The target is an SCP2 domain-containing protein from a Thermoleophilia bacterium, or possibly one domain of it. Its site combines arginines, exposed backbone groups and a hydrophobic patch.

Target sequence: MSVTFASQEWADSLAVQLRGDAQVRTESVTWIFGPIVVAIDADPEHGLEATAIRIDVFEGDVQGVELIPADSADRLPFVVGGSLARWKSVFAGQLAIGDGILQSRLRVRGDLPTLTRHRALLDAVARVGASIETTWQDELVDAATAG

Starting minibinder, 64 residues: QPSKGYKPKFSEEEHDRIYDKHYDELIKAFLEYVEKYGSPLADGSVNEYIDKLMKELAEKDKKQ

Co-folded model of the target and the binder:
Amino acid sequence: MSVTFASQEWADSLAVQLRGDAQVRTESVTWIFGPIVVAIDADPEHGLEATAIRIDVFEGDVQGVELIPADSADRLPFVVGGSLARWKSVFAGQLAIGDGILQSRLRVRGDLPTLTRHRALLDAVARVGASIETTWQDELVDAATAG
Amino acid sequence: QPSKGYKPKFSEEEHDRIYDKHYDELIKAFLEYVEKYGSPLADGSVNEYIDKLMKELAEKDKKQ
């Protein structure tokens, strides 16, 4: 069953998949630095408001994944931001998050040495997110719904 | 948060074109920035730094 990207249902699916993944567990054992946030830029052409997905992980445990307002990410310690198109590339397996950060295709806030040391965790999150059957907002543009 | 800080100066297509041409220099610049300044307040300043370099490289390309 397909779920819309950046919906609460998508976040719930990510939580299930992250918890079930051995690589995520292994690569997050040393992660003690607080939530990791996937920030998604507004895309008015495709009906997407700016939003964010908060991933709570601590010492190998994925404690939760929640869709949060974009403004709530301002106080969080680690944020990776990008457009719908960039996140679509990430979750299509075409752009590793670590590469996106290094290539400035994804924007970053937080301690960069810590994020780069945990590149394998970030890339595992991307791989797991790619396993979610996803409906993308840019694929919903239709003359019947555009008005 | 991306909507409050850094605003990209290039379309994604132009960004990718510049990186295809100047990859090694841009990656080296990113890594040198992180090593020199760390990221205690990584509020998009590394991305602004890289955008400046991309602009310089793109202008250089137009003159060649």

The binder's first helix runs from target Arg86 and Arg105 to the patch formed by Ile101, Leu102 and Leu112. A loop and the second helix lie along target residues 107 to 113. All structures and binding effects here are computed, and none has been checked by experiment. Each round makes substitutions in the incumbent, the best binder so far.

Q: What happens with the loop substitutions Ser39Asp and Ala42Val?

A: Predicted affinity is about the same, and the incumbent stays. Ser39 rests against target Asp111, Leu112 and Pro113 and hydrogen-bonds to the Leu112 backbone, while Ala42 grazes target Arg109 and Gly110. Neither replacement holds a contact, so these interactions seem to contribute little.

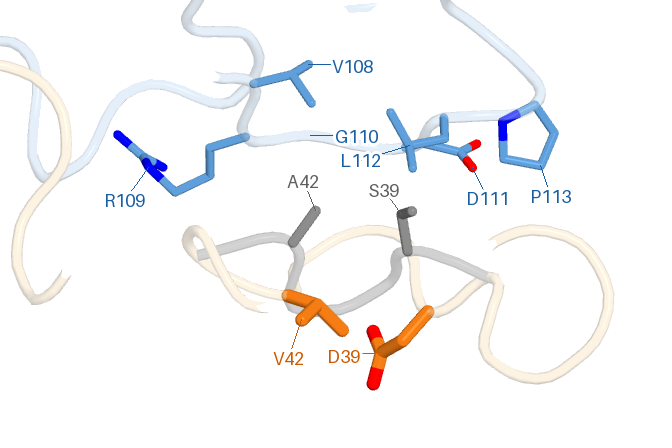
Ser39Asp and Ala42Val beside target Val108 through Pro113, with old side chains gray, new ones orange and target residues blue. Dashes in these pictures mark polar contacts in a single prediction; the description keeps to bonds found in a majority of the models.

Q: How do Ile27Leu and Phe30Glu fare in the first helix?

A: They are predicted to weaken binding. Ile27 meets target Leu102 and Gln103, and Phe30 covers target Ile101 and Leu102. The variant cannot be placed reliably, but putting a carboxylate against hydrophobic side chains is a plausible cost.

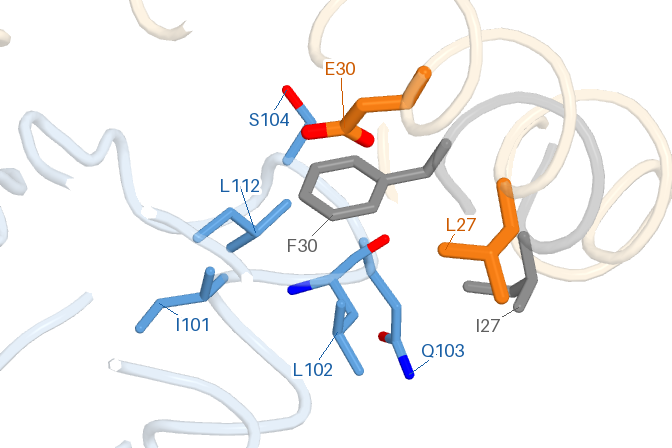
Ile27Leu and Phe30Glu with target Ile101, Leu102, Gln103 and Leu112.

Q: What follows from Glu12Thr and His15Tyr, earlier in that helix?

A: Predicted affinity is far lower. Glu12 hydrogen-bonds to target Ser83 and forms a salt bridge with target Arg86; His15 bonds to the target's Gln103 backbone. The new arrangement is uncertain, though threonine lacks the charge and tyrosine may be too long for histidine's place.

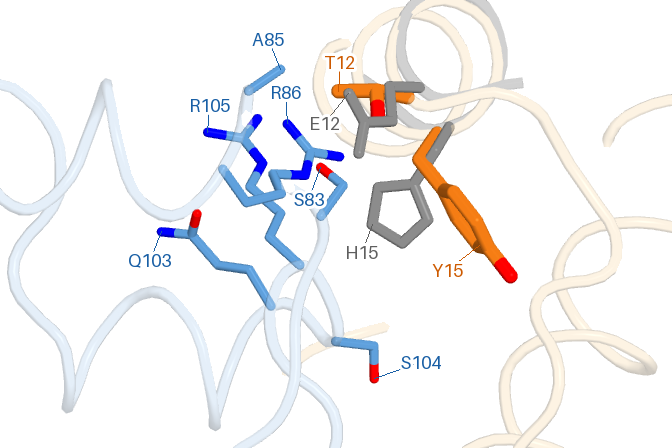
Glu12Thr and His15Tyr laid onto the earlier pose, near target Ser83, Arg86 and Gln103.

Q: What do Asp16Glu and Leu31Met do to the first helix's fit?

A: The pair is computed to be unfavorable. Asp16 bridges target Arg86 and Arg105, and Leu31 leans on target Leu102. Both substitutions keep the general chemistry but extend the reach, so geometry may matter, although there is no dependable structure to confirm it.

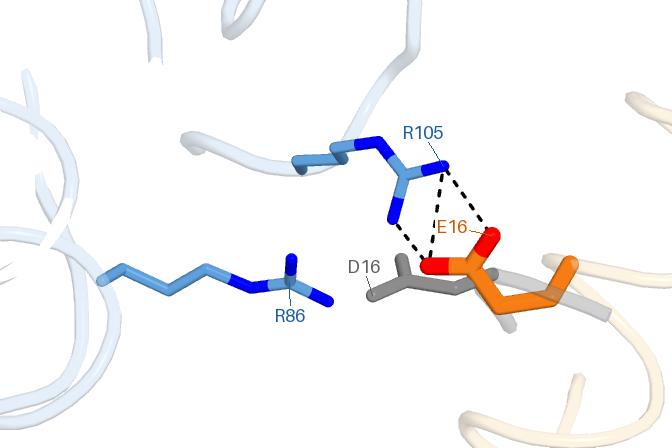
Asp16Glu with target Arg86 and Arg105.

Q: Suppose Glu12Leu is combined with Asn47Ser in the second helix?

A: The result is a much poorer predicted binder, with no clear placement. Leucine cannot make Glu12's polar bonds to target Ser83 and Arg86. Asn47 lies against target Arg107 and bonds to the target's Val108 backbone, which serine may be too short to reach. Either loss could be responsible.

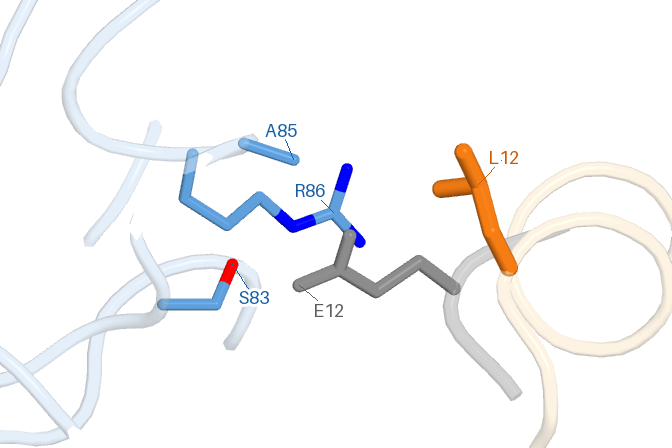
Glu12Leu laid onto the earlier pose, beside target Ser83, Ala85 and Arg86.

Q: What does Ala42Tyr do alone?

A: Predicted binding is essentially unchanged, so alanine stays. It only brushes target Arg109 and Gly110, and tyrosine finds no lasting partner. This loop position appears to tolerate bulk without using it.

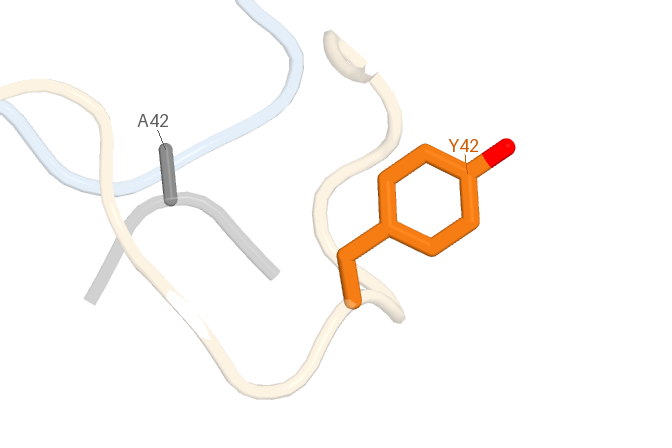
Ala42Tyr with the old binder laid onto the new pose and no target residue near enough to draw.

Q: And His15Lys alone?

A: It is predicted to weaken binding greatly. His15 sits against target Ser104 while bonding to the target's Gln103 backbone. Lysine's position is unresolved, but it probably fits less snugly than the ring and brings positive charge near target Arg86 and Arg105.

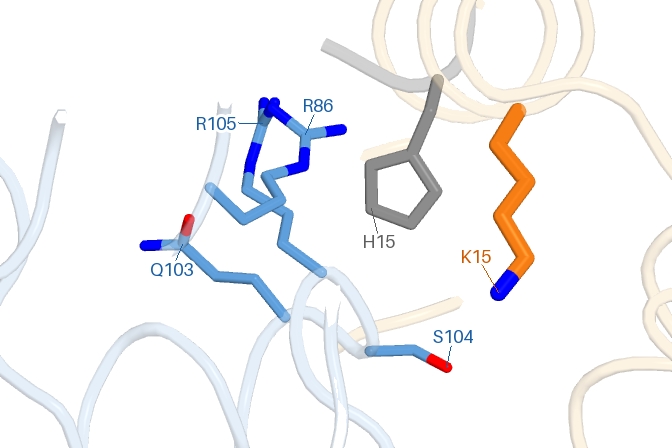
His15Lys among target Arg86, Gln103, Ser104 and Arg105.

Q: How does the binder respond to Asp16Tyr?

A: Its predicted affinity is much lower, and the model settles on no trustworthy arrangement. A bulky neutral ring cannot replace aspartate's salt bridges to target Arg86 and Arg105, which likely explains the drop.

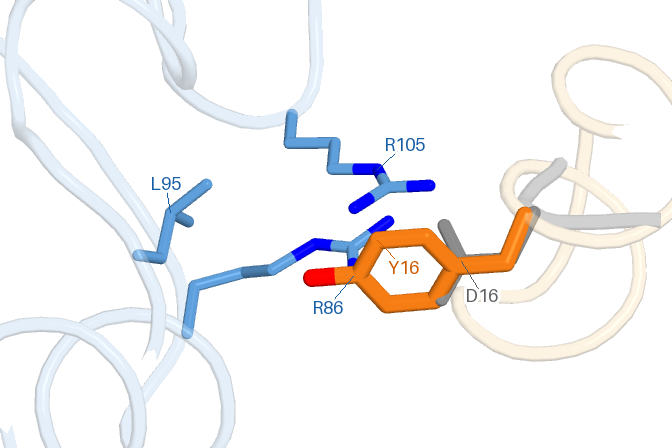
Asp16Tyr laid onto the earlier pose, with target Arg86, Leu95 and Arg105.

Q: What comes of Glu12Asp together with Ile27Glu?

A: The modelled interface improves, and this becomes the incumbent. Asp12 keeps the bonds to target Ser83 and Arg86 with a shorter side chain, while Glu27 retains target Leu102 but leaves Gln103. Elsewhere, His15 gains a bond to the target's Ser104 backbone and binder Asp20 pairs with target Arg105, though binder Tyr19 loses its bond to the Gln103 backbone. The helix may be seated better, but neither substitution can take sole credit.

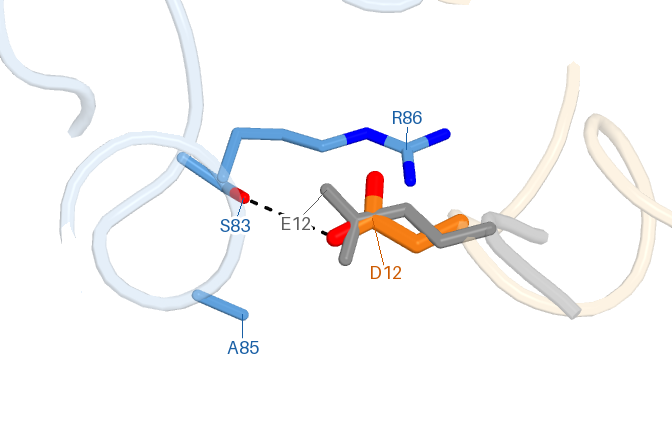
Glu12Asp beside target Ser83, Ala85 and Arg86.

Q: On this incumbent, what is the effect of Asn47Glu?

A: It is computed to be strongly unfavorable, leaving the binder's placement in doubt. Asparagine's amide can donate a hydrogen bond, whereas glutamate's carboxylate only accepts. That may suit the target's Val108 backbone poorly, despite the positive charge of neighboring Arg107.

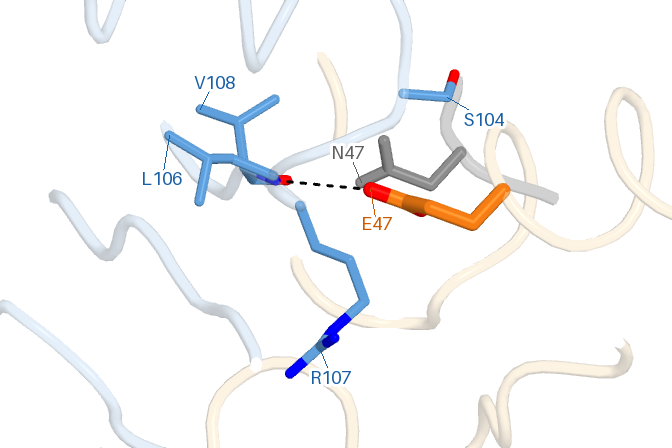
Asn47Glu with target Ser104, Leu106, Arg107 and Val108.

Q: How does a round with His15Gln and Tyr19Phe turn out?

A: It yields a far poorer predicted binder. In the incumbent, His15 bonds to the target backbone at Gln103 and Ser104, and Tyr19 does so at Leu102. The new contacts cannot be trusted, but losing histidine's ring or tyrosine's hydroxyl could disrupt this network.

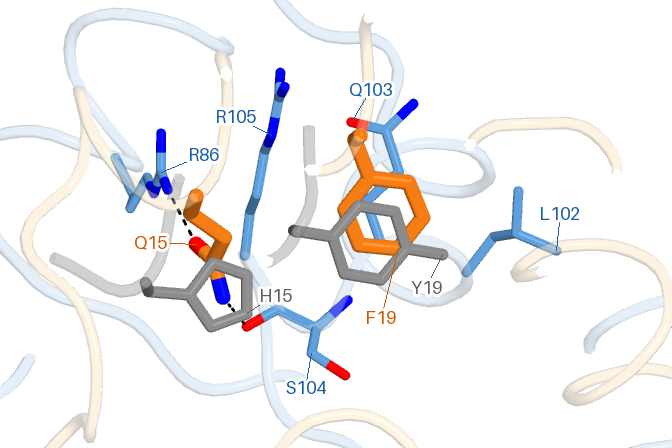
His15Gln and Tyr19Phe near target Arg86 and Leu102 through Arg105.

Q: What if Asp12Glu is paired with Ala42Gly?

A: Predicted affinity is lower. Glu12 has the same target partners as Asp12, Gly42 skims target Arg109 as alanine does, and binder Ser39 even gains bonds to the target backbone. The contacts do not explain the decline; added flexibility at either position might.

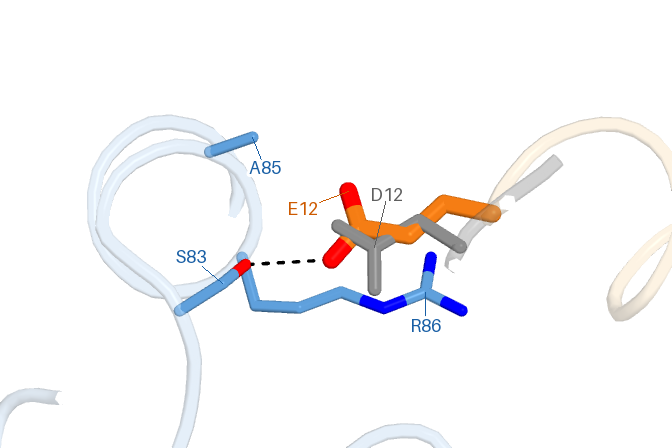
Asp12Glu with target Ser83, Ala85 and Arg86.

Q: What results from Phe30Tyr and Leu31His?

A: The modelled interface deteriorates sharply. Tyr30 keeps target Ile101 and Leu102 and adds a bond to the Ile101 backbone, but trades Leu112 for Ser104. His31 scarcely reaches target Leu102, and binder Glu27 loses it too. New hydrogen bonds apparently fail to repay poorer coverage of the hydrophobic patch.

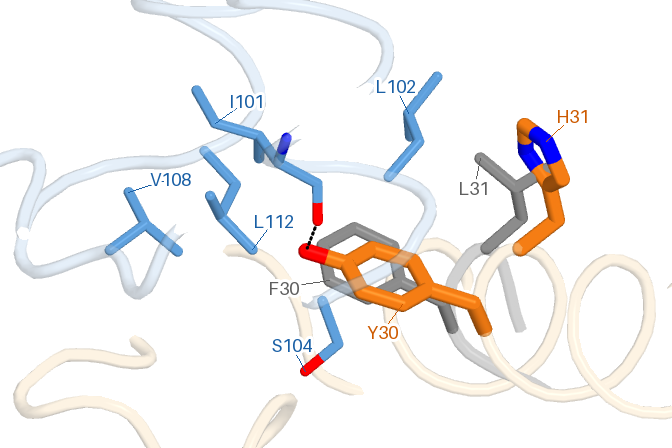
Phe30Tyr and Leu31His with target Ile101, Leu102, Ser104 and Leu112.

Q: What about Tyr6Trp, in the binder's N-terminal loop?

A: It is predicted to strengthen binding and is carried forward. Tyrosine contacts only target Arg107, whereas tryptophan extends along that strand to Val108 and Arg109. The broader ring probably helps by burying more surface.

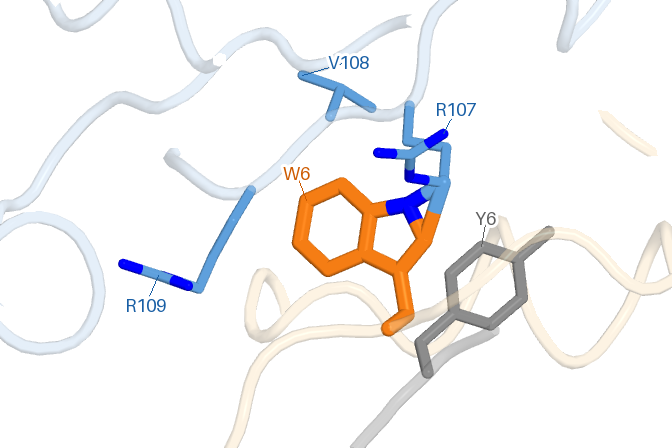
Tyr6Trp beside target Arg107, Val108 and Arg109.

Q: How do His15Ser and Tyr19Lys compare with that design?

A: They are computed to be unfavorable. Ser15 gives up histidine's bonds to the target backbone and only grazes target Arg86. Lys19 shifts from target Gln103 to Ser104 and Arg105, bonding to the Ser104 backbone but bringing its charge close to Arg86. It may partly fill histidine's role at the price of repulsion.

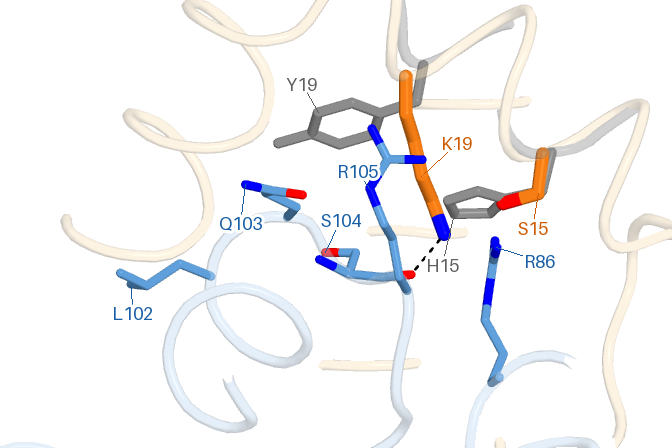
His15Ser and Tyr19Lys near target Arg86, Gln103, Ser104 and Arg105.

Q: What happens with Asp20Asn in the first helix and Gly44Phe in the following loop?

A: Predicted affinity is higher, and both join the incumbent. Asn20 replaces a salt bridge to target Arg105 with a hydrogen bond. Where glycine hardly meets the target, Phe44 lies across Val79, Arg107, Val108 and Arg109, and binder Trp6 gives up the last two. Binder Asn47 also gains a bond to target Ser104. The added ring is the likelier cause, though it is not tested alone.

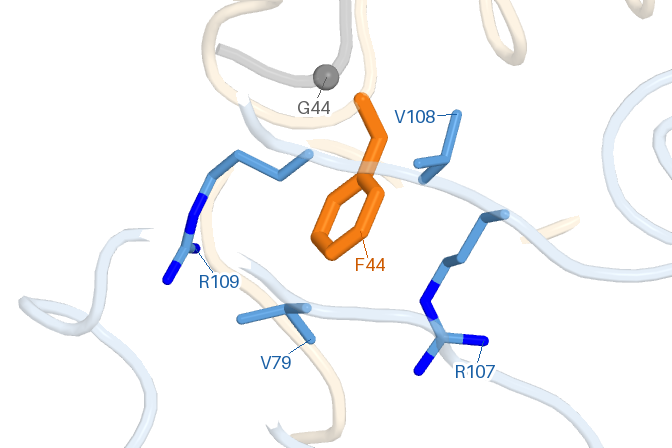
Gly44Phe with target Val79, Arg107, Val108 and Arg109.

Q: Where do the loop substitutions Ser39Ala and Pro40Ala lead?

A: They are computed to be roughly neutral and are not kept. Ala39 loses serine's hydrogen bonds to target Asp111 and the Leu112 backbone, and Ala40 loses proline's faint contacts. A new salt bridge from binder Asp43 to target Arg109 may compensate, or this stretch may simply matter little.

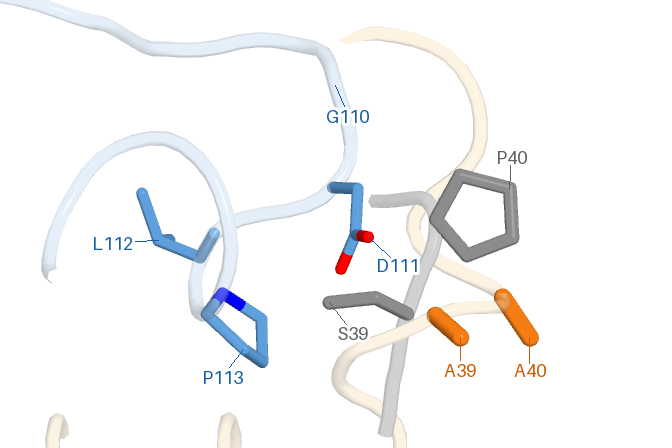
Ser39Ala and Pro40Ala beside target Gly110 through Pro113.

Q: What does Pro2Tyr, near the N-terminus, do alongside Asn47Glu?

A: Together they give much lower predicted affinity. Unlike proline, Tyr2 engages the target, including Asp74, Val79, Gly81 and Arg109. Glu47 keeps target Arg107 and the Val108 backbone bond but loses Ser104, and binder Phe44 leaves target Val79. Given its earlier result alone, Asn47Glu is the main suspect.

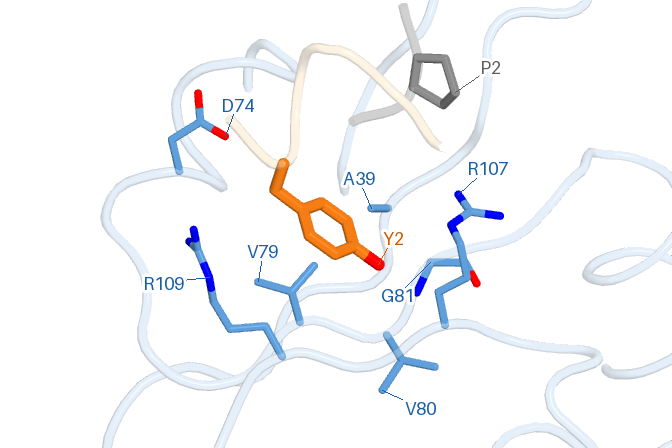
Pro2Tyr with the old binder laid onto the new pose, near target Asp74, Val79, Gly81 and Arg109.

Q: How do Glu27Ile and Pro40Ile fare?

A: They make a poorer predicted binder. Ile27 adds target Gln103 to its Leu102 contact, while Ile40 finds no stable partner. Binder Phe30 loses its contact with target Leu112, and binder Ser39 its bond to that residue's backbone. Loosening there may be the cost, and either substitution could cause it.

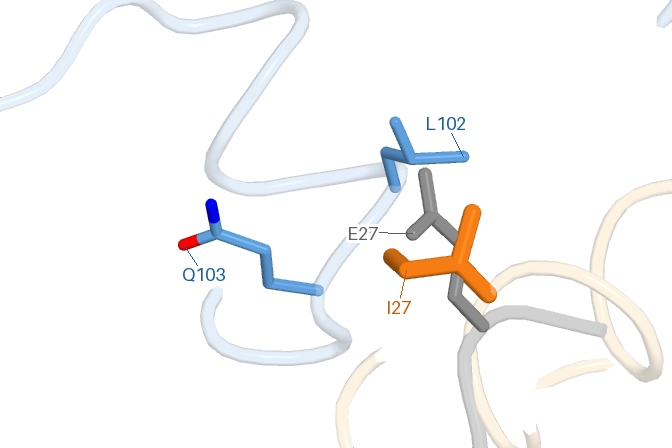
Glu27Ile with target Leu102 and Gln103.

The best design carries Tyr6Trp, Glu12Asp, Asp20Asn, Ile27Glu and Gly44Phe. It is a far better predicted binder than the start, with a confidently modelled interface.

Final sequence: QPSKGWKPKFSDEEHDRIYNKHYDELEKAFLEYVEKYGSPLADFSVNEYIDKLMKELAEKDKKQ

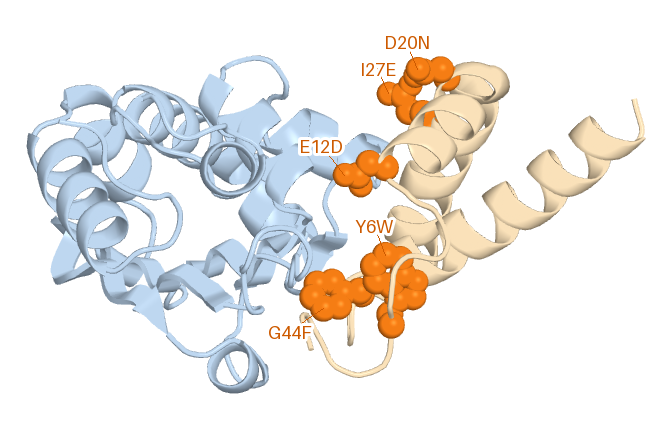
The whole final complex, with the target pale blue, the binder pale orange and side chains that differ from the start as orange spheres.

Against this target, the predictions favor short acidic side chains at binder positions 12 and 16, facing target Arg86 and, for position 16, Arg105. They favor histidine at 15 and asparagine at 47 for hydrogen bonds to the target backbone. Binder Phe30 and Leu31 suit the hydrophobic patch, and tryptophan at 6 and probably phenylalanine at 44 suit the strand around target Arg107. Binder Asn20 and Glu27 belong to favorable pairs, as does Asp12, so their separate value is uncertain.

The predictions disfavor lysine at 15, tyrosine at 16 and glutamate at 47. Paired substitutions also argue against removing the acid at 12 or adding polarity at 30 and 31. Binder loop positions 39, 40 and 42 tolerate several substitutions, but none tried there brings a predicted gain.